Mutating a nanobody against a Campylobacter tetratricopeptide repeat protein

Target, a Campylobacter tetratricopeptide repeat protein or one domain of it: MQKDLMSCYAGFGDTLYKMGDFNGAYVKHAVAFGICEEVFGTDGVNLLRAKYYALMAGDLAGLGNKKEALQNYEKALKIANKILEKNGDKHAKSLKAELESKIKEL

Starting binder, a 124-residue nanobody numbered sequentially: EVQLVESGGGVVQPGGSLRLSCAASGFTVSSKYMEWVRQAPGKGPEWVSSIMGSISETLYADSVKGRFTISRDNSKNTLYLQMNSLRPEDTALYYCARGISIRGFDFDDDDYYSSQGTLVTVSS

A model of the two together, with the target as the first chain:
């Protein structure tokens, strides 16, 4: 229900991104991110929060806002690093590698 | 276990119509983000259409807008793609998918899952 709503907004944002509407994509991804924080909170390590920061970073990069995109990628990377320090999670390791690649492309 | 089984592909002349079906089991399609994707020979995957169940929205790629209609039948747990006014450039393997895999990131607790695909050939 809340999780399905979050996923639908994330998908909506991605579809707008593919269509070149980067501002619309950012808005929808921000809605999904807000639902994520409502459901899972802002405390501790949360891989899904990191993924939403990465999505919004890509939208900002599409708008040409490279500084803001970097700030969001760095927020995602900080969360991924905290998860890796805690338990070596393989999904966090994969996300970290992808984030570093995206940052290089900026 | 999640399963998506598509059907309805085939060979059709330009201007013709086909209806693709995607029957789901192991989850309920009604509130999910669902999409159709196609892959033409020698090309990468191309997003075709999405249905965003929880917010009751649909979107279409510009190349198919006005010709294709995505829909679902919740009582049959089935996703559909009605394809009208077909053109040779619509020739592709068509598959359905649940979930979101965006720019290399999976975004559901349930991983992105796609069907194997059904071939649509539009030729004279």
């Amino acid at each position: 229900m809340q999780k399905d709503l979050m996923s639908c907004y994330a998908g909506f944002g991605d579809t707008l991104y593919k269509m070149g509407d980067f501002n619309g994509a950012y808005v929808k991804h921000a809605v999904a991110f807000g639902i994520c924080e409502e459901v899972f909170g802002t405390d501790g390590v949360n891989l899904l929060r990191a993924k939403y920061y990465a999505l919004m970073a890509g939208d900002l990069a599409g708008l040409g806002n490279k500084k803001e995109a970097l700030q969001n990628y760095e927020k995602a990377l900080k969360i991924a690093n905290k998860i890796l320090e805690k338990n070596g999670d393989k999904h966090a390791k994969s996300l970290k590698a992808e984030l570093e690649s995206k940052i290089k492309e900026l | 276990e999640v399963q998506l089984v598509e059907s309805g592909g085939g060979v059709v002349q330009p201007g013709g119509s086909l209806r693709l079906s995607c029957a789901a089991s192991g989850f309920t399609v009604s509130s999910k983000y669902m999409e159709w994707v196609r892959q033409a020979p020698g090309k990468g995957p191309e997003w075709v259409s999405s249905i965003m169940g929880s917010i009751s929205e649909t979107l279409y790629a510009d190349s198919v807008k006005g010709r294709f209609t995505i829909s679902r039948d919740n009582s049959k747990n089935t996703l559909y793609l009605q394809m009208n006014s077909l053109r040779p450039e619509d020739t592709a393997l068509y598959y359905c998918a649940r979930g979101i895999s965006i720019r290399g990131f999976d975004f559901d607790d349930d991983d992105y899952y796609s069907s194997q695909g059904t071939l649509v050939t539009v030729s004279s």

The site lay on the target's helices. Target Cys8, Tyr9, Ala10, Gly11 and Phe12 formed a largely nonpolar patch, flanked in sequence by Asp4, Asp14 and Thr15, while another stretch supplied Leu48, Lys51, Tyr52 and Leu55. Every structure and binding effect described here was computed, not measured. Each variant was made from, and compared with, the best design so far, called the baseline.

1. Tyr33 to Gln with Ile102 to Val probably left the binder holding the target less tightly, going by the prediction. Binder Tyr33 had rested against target Cys8 and Gly11 and hydrogen-bonded to Thr15, while binder Ile102 had met target Asp14 and Leu55. The variant could not be placed reliably, but both smaller side chains may have left space unfilled.

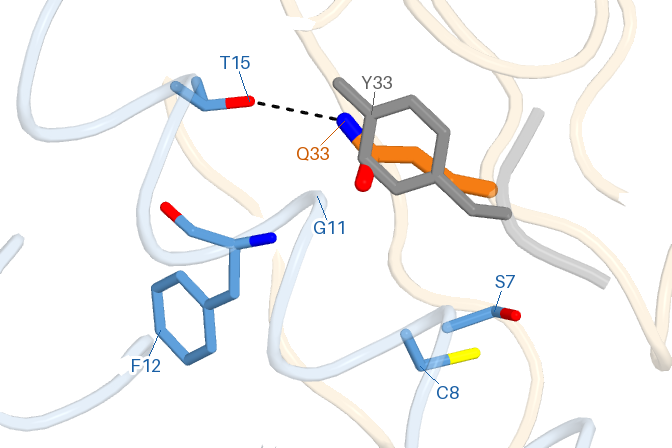
Tyr33 to Gln, with the old side chain gray, the new one orange, and target residues including Cys8, Gly11 and Thr15 blue. Only one of the repeated predictions is pictured each time, with dashes for its possible hydrogen bonds; the description keeps to bonds found in a majority of the models.

2. In the variant with Arg103 to Lys, Phe105 to Gln and Phe107 to Leu, predicted recognition of the target was far poorer. Binder Arg103 had formed a salt bridge with target Asp59 and a hydrogen bond to the Leu55 backbone. The two phenylalanines had covered target Lys51, Ala54, Leu55, Leu95 and Glu98. No dependable pose emerged, so lost aromatic packing was only a possible cause.

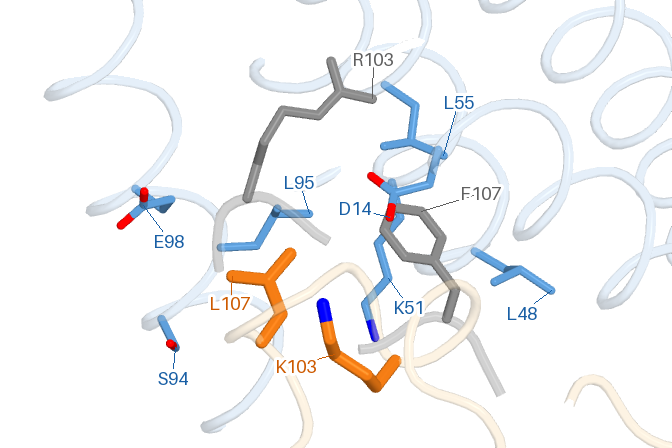
Phe107 to Leu and Arg103 to Lys, laid onto the earlier pose near target Lys51, Leu55 and Glu98.

3. As I saw it, Met52 to Phe with Arg103 to His was a predicted gain for binding. Binder Phe52 kept methionine's contacts with target Cys8 and Phe12 and added Gly11, where the lack of a side chain plausibly made room for a flat ring. His103 gave up arginine's contacts, salt bridge included, and only grazed target Leu48. The pose also shifted, bringing binder Ile55 onto target Cys8 and binder Leu59 onto target Leu16, so neither mutation could take sole credit. Both entered the baseline.

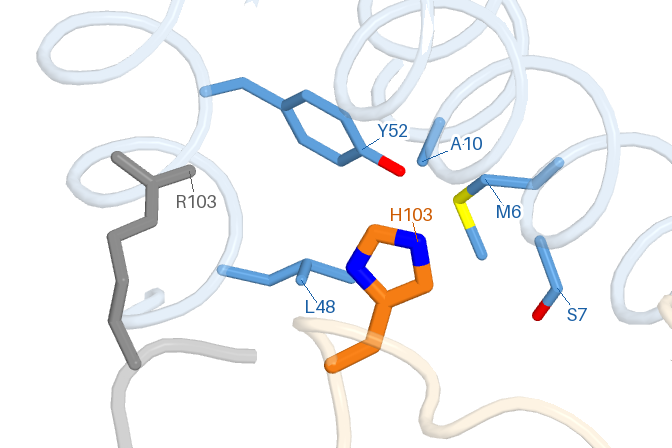
Arg103 to His near target Ala10, Leu48 and Tyr52, with the old binder laid onto the new pose.

4. Ile55 to Phe with Phe105 to Met most likely left the modelled binding far weaker. Binder Ile55 had fitted against target Cys8, Tyr9 and Phe12, and binder Phe105, since the shift, against target Leu47 and Lys51. Without a trustworthy pose, I could only suspect that a ring was too bulky at position 55.

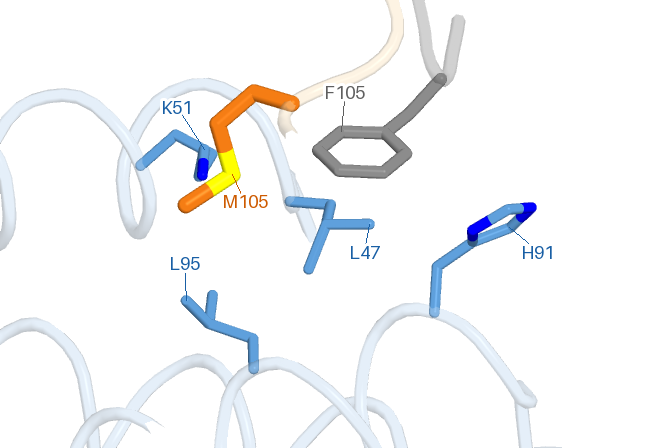
Phe105 to Met, laid onto the earlier pose beside target Leu47 and Lys51.

5. With Ser101 to Pro and Phe105 to Tyr, computed recognition of the target was better. Binder Ser101 had only brushed target Ser7, whereas proline sat against both Ser7 and Ala10. The ring at 105 moved from target Leu47 and Lys51 to Leu48. Binder Ile102 traded target Ala10 and Tyr52 for packing and a backbone hydrogen bond with Asp14. Proline may have stiffened the loop in a useful shape, though it was not tested alone. Both mutations were carried forward.

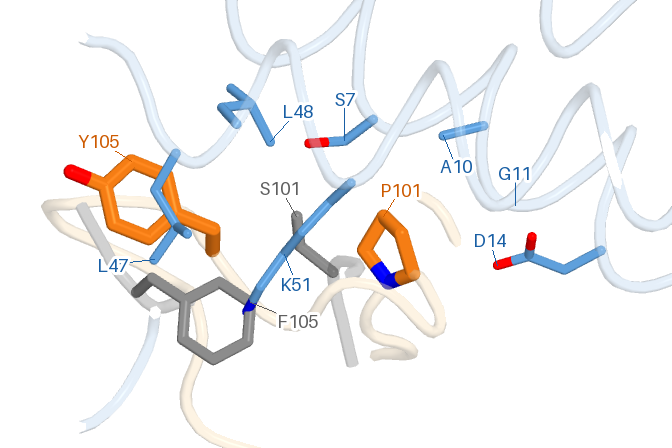
Ser101 to Pro and Phe105 to Tyr, with target Ser7, Ala10, Asp14 and Leu48.

6. To my eye, Lys32 to Asn, Ile55 to Leu and Ile102 to Asn amounted to a large loss in predicted binding. Asn32 lacked lysine's salt bridge to target Asp4, and binder Ser31 lost its hydrogen bond to the same residue. Asn102 kept the backbone bond to target Asp14 but no longer touched Leu55. Leu55 of the binder retained all of isoleucine's partners, which pointed suspicion toward the other two mutations.

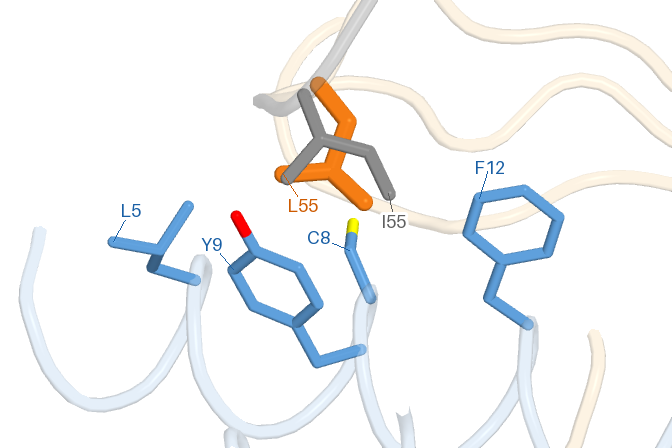
Ile55 to Leu, with target Cys8, Tyr9 and Phe12.

7. Asp108 to Gly with Asp111 to Tyr probably left binding about as tight as before, as modelled. Binder Asp108 had just reached target Lys3, and glycine made no lasting contact. Position 111 had no steady partner with either side chain. Both seemed peripheral in this pose, and the baseline was kept.

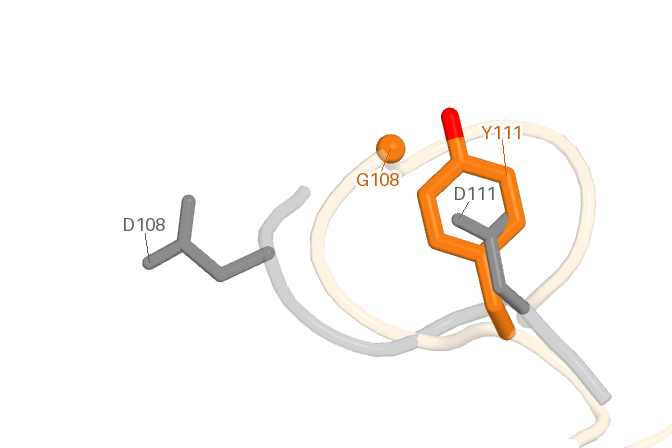
Asp108 to Gly and Asp111 to Tyr, with the old binder laid onto the new pose and no target residue close enough to draw.

8. In the Lys32 to His and Ile102 to Arg variant, predicted recognition was much poorer. Arg102 kept isoleucine's contacts and added a salt bridge to target Asp14 and packing against Tyr17. However, His32 lost the salt bridge to target Asp4, binder Ser31 again lost its hydrogen bond, and binder Pro101 left target Ser7. As in variant 6, a looser hold on target Asp4 was a plausible cause, although both variants also replaced Ile102.

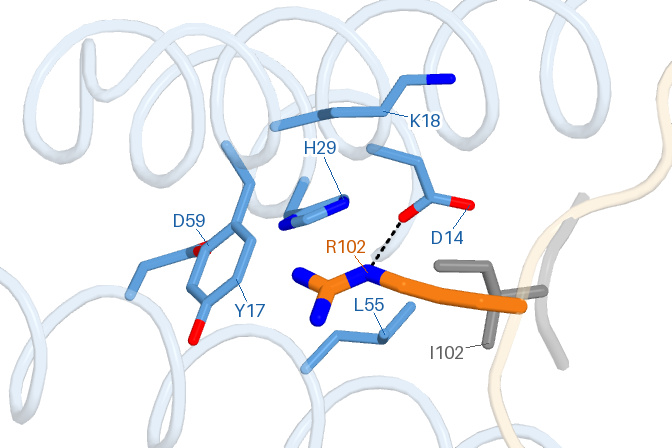
Ile102 to Arg, with target Asp14, Tyr17 and Leu55.

9. I read Phe52 to Leu with Leu59 to Lys as a heavy loss for computed binding. Binder Phe52 had covered target Cys8, Gly11 and Phe12, and binder Leu59 had lain against target Phe12, Thr15, Leu16 and Met19. The variant found no convincing placement. Removing a ring and bringing a charge to this mostly nonpolar surface could each have been costly.

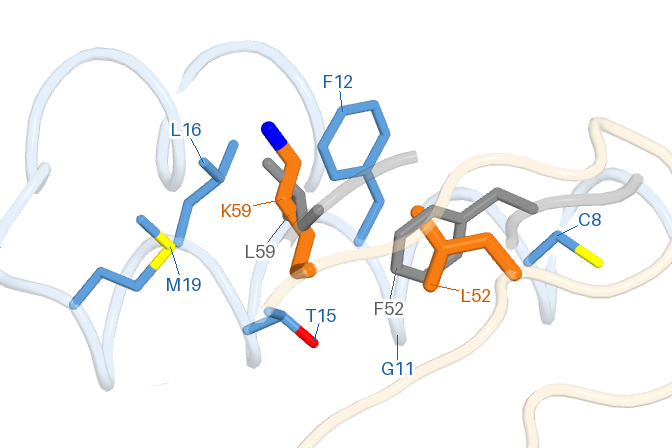
Leu59 to Lys and Phe52 to Leu, with target Gly11, Phe12, Leu16 and Met19.

10. Ser31 to Asn, Ser54 to Phe and Ile55 to Val probably loosened the predicted grip a great deal. Binder Ser31 had hydrogen-bonded to target Asp4, and the small Ser54 had sat against target Leu5 and Cys8. The new pose was unresolved. Phenylalanine may have crowded the helix, and valine may have fallen short of target Tyr9 and Phe12.

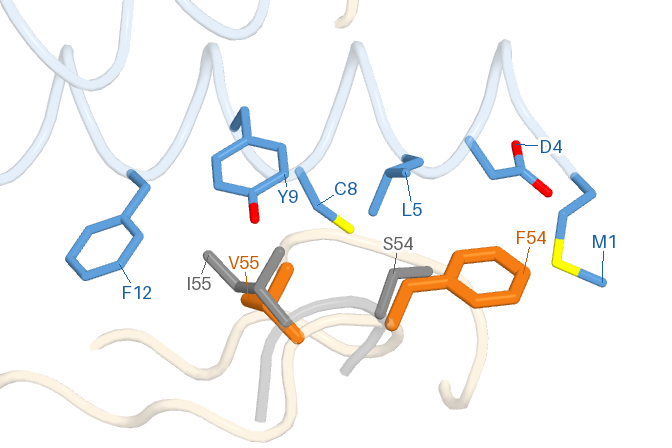
Ser54 to Phe and Ile55 to Val, with target Leu5, Cys8, Tyr9 and Phe12.

11. With Val29 to Phe, Phe52 to Met and His103 to Arg, modelled recognition was far poorer. Binder Val29 had made no steady target contact. His103, however, had by this baseline settled among target Leu48, Lys51, Tyr52 and Leu55, with a hydrogen bond to Tyr52. No reliable pose was obtained. Restoring the starting residues at 52 and 103 presumably undid useful packing, though Phe29 might also have disturbed the binder itself.

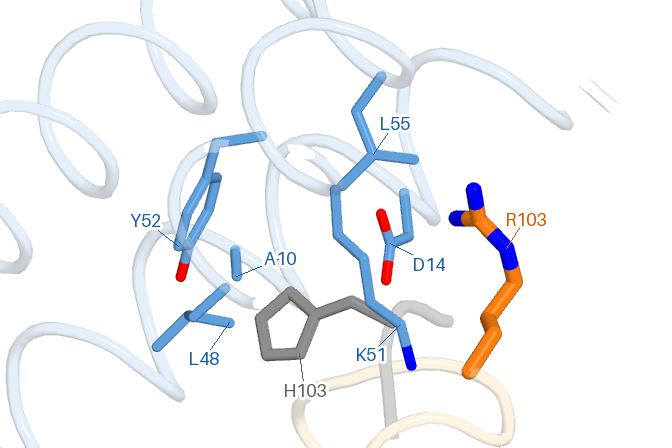
His103 to Arg, laid onto the earlier pose among target Leu48, Lys51, Tyr52 and Leu55.

12. In my view, Ile55 to Glu with His103 to Leu was a major predicted loss for binding. The variant could not be positioned with confidence. Glutamate would have put a charge against target Cys8, Tyr9 and Phe12, and leucine's side chain could not have replaced histidine's hydrogen bond to target Tyr52.

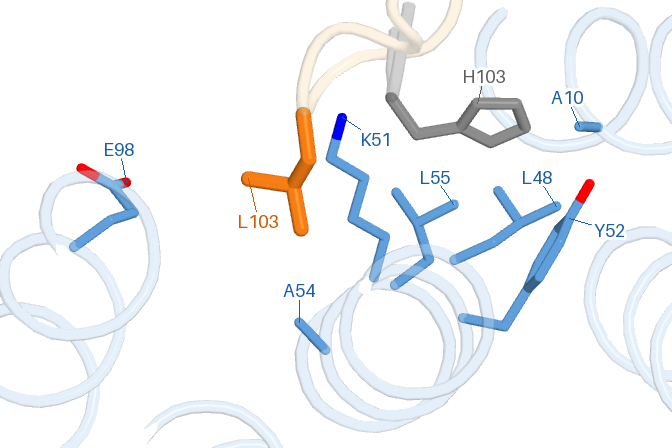
His103 to Leu, with target Leu48, Lys51, Tyr52 and Leu55.

13. Phe52 to Leu, His103 to Asp and Asp106 to Glu likely left the binder far less tightly bound, by computation. Binder Asp106 had no regular partner, but the other two mutations removed rings that had lain against target Phe12 and Tyr52, respectively. Those losses seemed the likelier cause, though there was no credible pose to check.

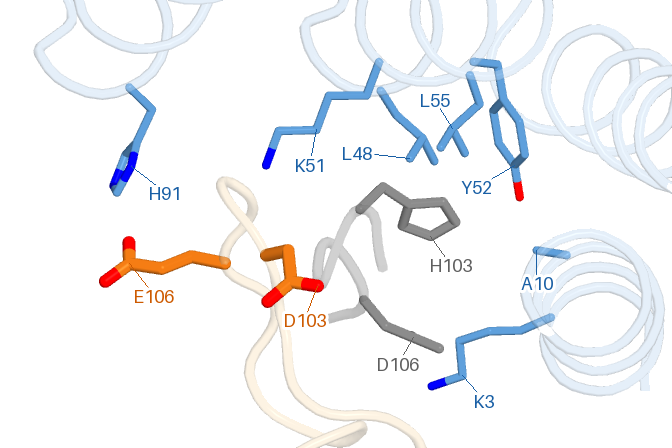
His103 to Asp and Asp106 to Glu, laid onto the earlier pose near target Leu48, Lys51 and Tyr52.

14. In the Phe52 to Met and Phe107 to Trp variant, recognition was predicted to be much poorer. Binder Phe107 had been resting on target Phe40, where tryptophan may have been too large. Methionine at 52 had not covered target Gly11 in the starting design. The placement was too uncertain to separate these explanations.

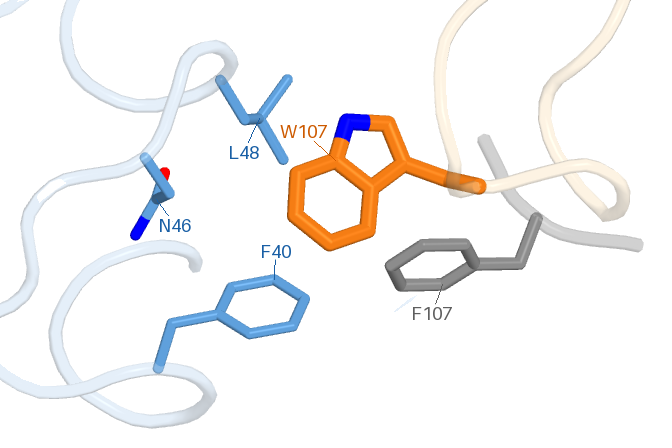
Phe107 to Trp, with target Phe40, Asn46 and Leu48.

15. As I judged it, Ser31 to Ile, Ser56 to Gly and Asp109 to Gly made a gain for modelled binding. Binder Asp109 had sat close to target Asp4, so glycine plausibly relieved a repulsion between negative charges. Ile31 still leaned on target Asp4 without serine's hydrogen bond, suggesting that this bond was dispensable. Position 56 had no stable contact before or after. Binder Phe52 exchanged target Cys8 for Thr15, and binder Ser54 left target Leu5. All three mutations joined the baseline, with their separate shares unknown.

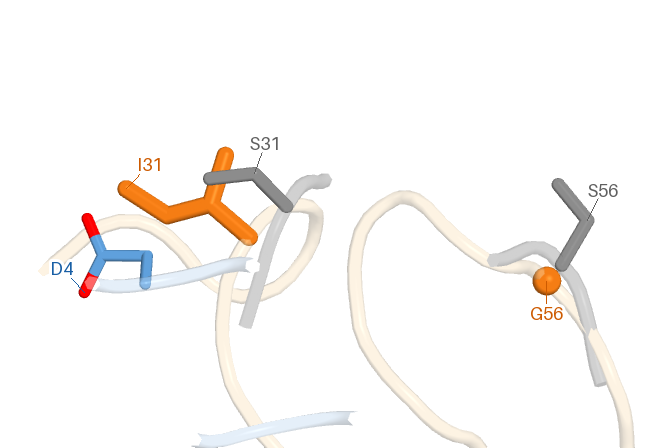
Ser31 to Ile and Ser56 to Gly, with target Asp4.

16. Gly53 to Leu, Phe107 to Glu and Asp108 to His probably weakened binding sharply, according to the prediction. Binder Phe107 had by now nestled among target Lys3, Met6, Phe40 and Leu48. Glutamate kept only Lys3, forming a salt bridge with it. Neither Leu53 nor His108 held a target contact. The new bridge, and the removal of binder Asp108's charge from near target Asp4, apparently could not repay the lost hydrophobic packing, although replacing Gly53 might also have strained its loop.

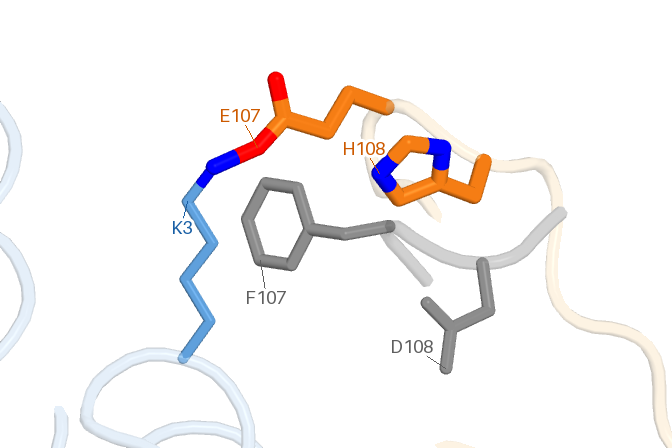
Phe107 to Glu and Asp108 to His near target Lys3, with the old binder laid onto the new pose.

17. With Ile31 to Ser, Pro101 to Ser and His103 to Leu, computed recognition was far poorer. Ser31 regained its hydrogen bond to target Asp4. However, Ser101 lost proline's hold on target Ser7 and Ala10, Leu103 kept none of histidine's contacts, and binder Tyr105 came away from target Leu48. Release of this loop seemed to outweigh the contacts recovered elsewhere.

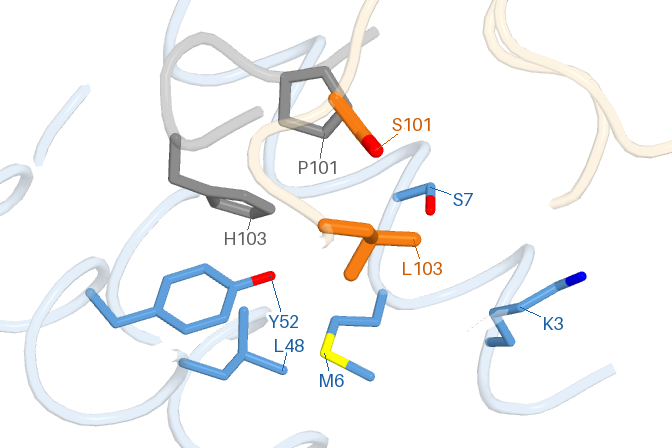
His103 to Leu and Pro101 to Ser near target Ser7, Leu48 and Tyr52, with the old binder laid onto the new pose.

18. I took Ile55 to Glu, Pro101 to Ser and Tyr105 to Leu to be a large loss in expected binding. All three original residues had supplied packing: Ile55 around target Tyr9, Pro101 at target Ser7 and Ala10, and Tyr105 at target Leu48. With no firm pose, a charge on the nonpolar patch and a floppier loop remained conjectures.

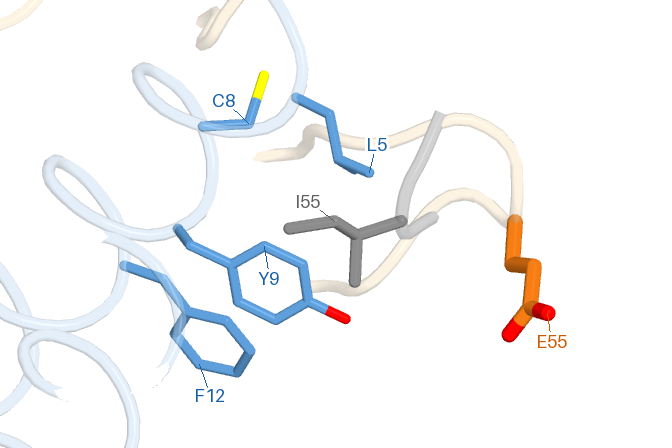
Ile55 to Glu, laid onto the earlier pose beside target Cys8, Tyr9 and Phe12.

19. Lys32 to Tyr, Tyr33 to Thr and Ile55 to Phe probably left predicted binding much weaker. The mutations removed the charge that paired with target Asp4, shortened the side chain that reached target Thr15, and added bulk beside target Tyr9 and Phe12. Any of these could have mattered, and the variant gave no dependable structure.

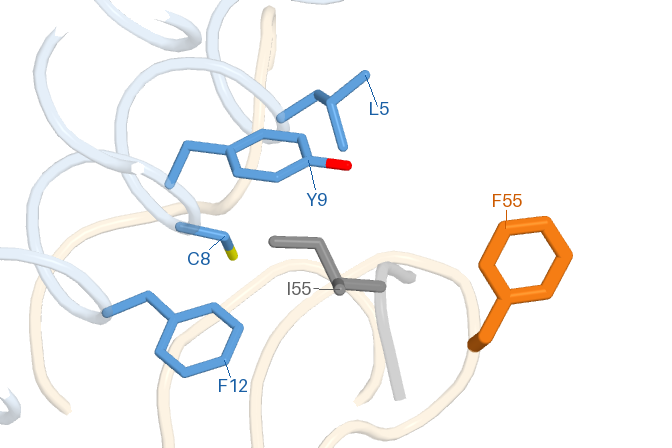
Ile55 to Phe, laid onto the earlier pose beside target Cys8, Tyr9 and Phe12.

The best design overall was variant 15: EVQLVESGGGVVQPGGSLRLSCAASGFTVSIKYMEWVRQAPGKGPEWVSSIFGSIGETLYADSVKGRFTISRDNSKNTLYLQMNSLRPEDTALYYCARGIPIHGYDFDGDDYYSSQGTLVTVSS

It carried Ser31 to Ile, Met52 to Phe, Ser56 to Gly, Ser101 to Pro, Arg103 to His, Phe105 to Tyr and Asp109 to Gly. Its predicted binding was far better than that of the starting design, with moderate confidence in the modelled interface.

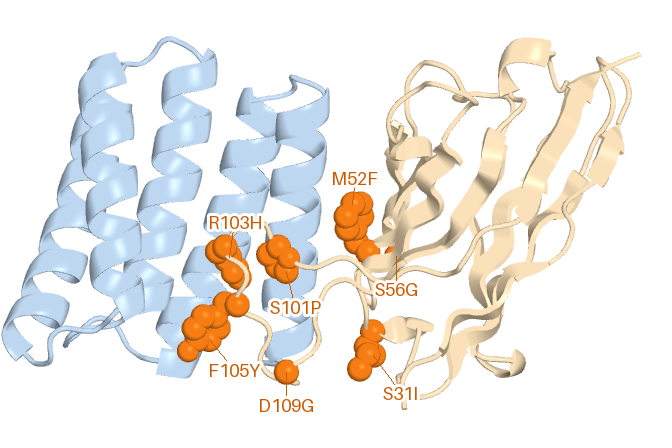
The final complex, with the target pale blue, the binder pale orange, and side chains that differ from the start as orange spheres.

The predictions favored a binder that covered the target's Cys8 to Met19 stretch with well-fitted aromatic and aliphatic side chains. That meant Phe52 over target Gly11 and Phe12, Ile55 beside target Tyr9, Trp47 and Leu59 toward target Met19, and Tyr33 hydrogen-bonded to target Thr15. Near target Asp4, they favored a positive Lys32, with Ile31 packed alongside and no acid at 109.

In the binder's long loop, they favored Pro101 against target Ser7 and Ala10, Ile102 spanning target Asp14 and Leu55, and His103 both packing and hydrogen-bonding at target Tyr52. Aromatic rings at 105 and 107 covered target Leu48, with the latter also reaching Met6 and Phe40.

Predicted binding suffered in variants that put charges at binder positions 55, 59 or 107, added bulk at 54 or 55, or gave up Lys32, Phe52 or His103. New salt bridges did not rescue variants that lost established contacts. Because every variant combined mutations, each preference for a single position remained an inference.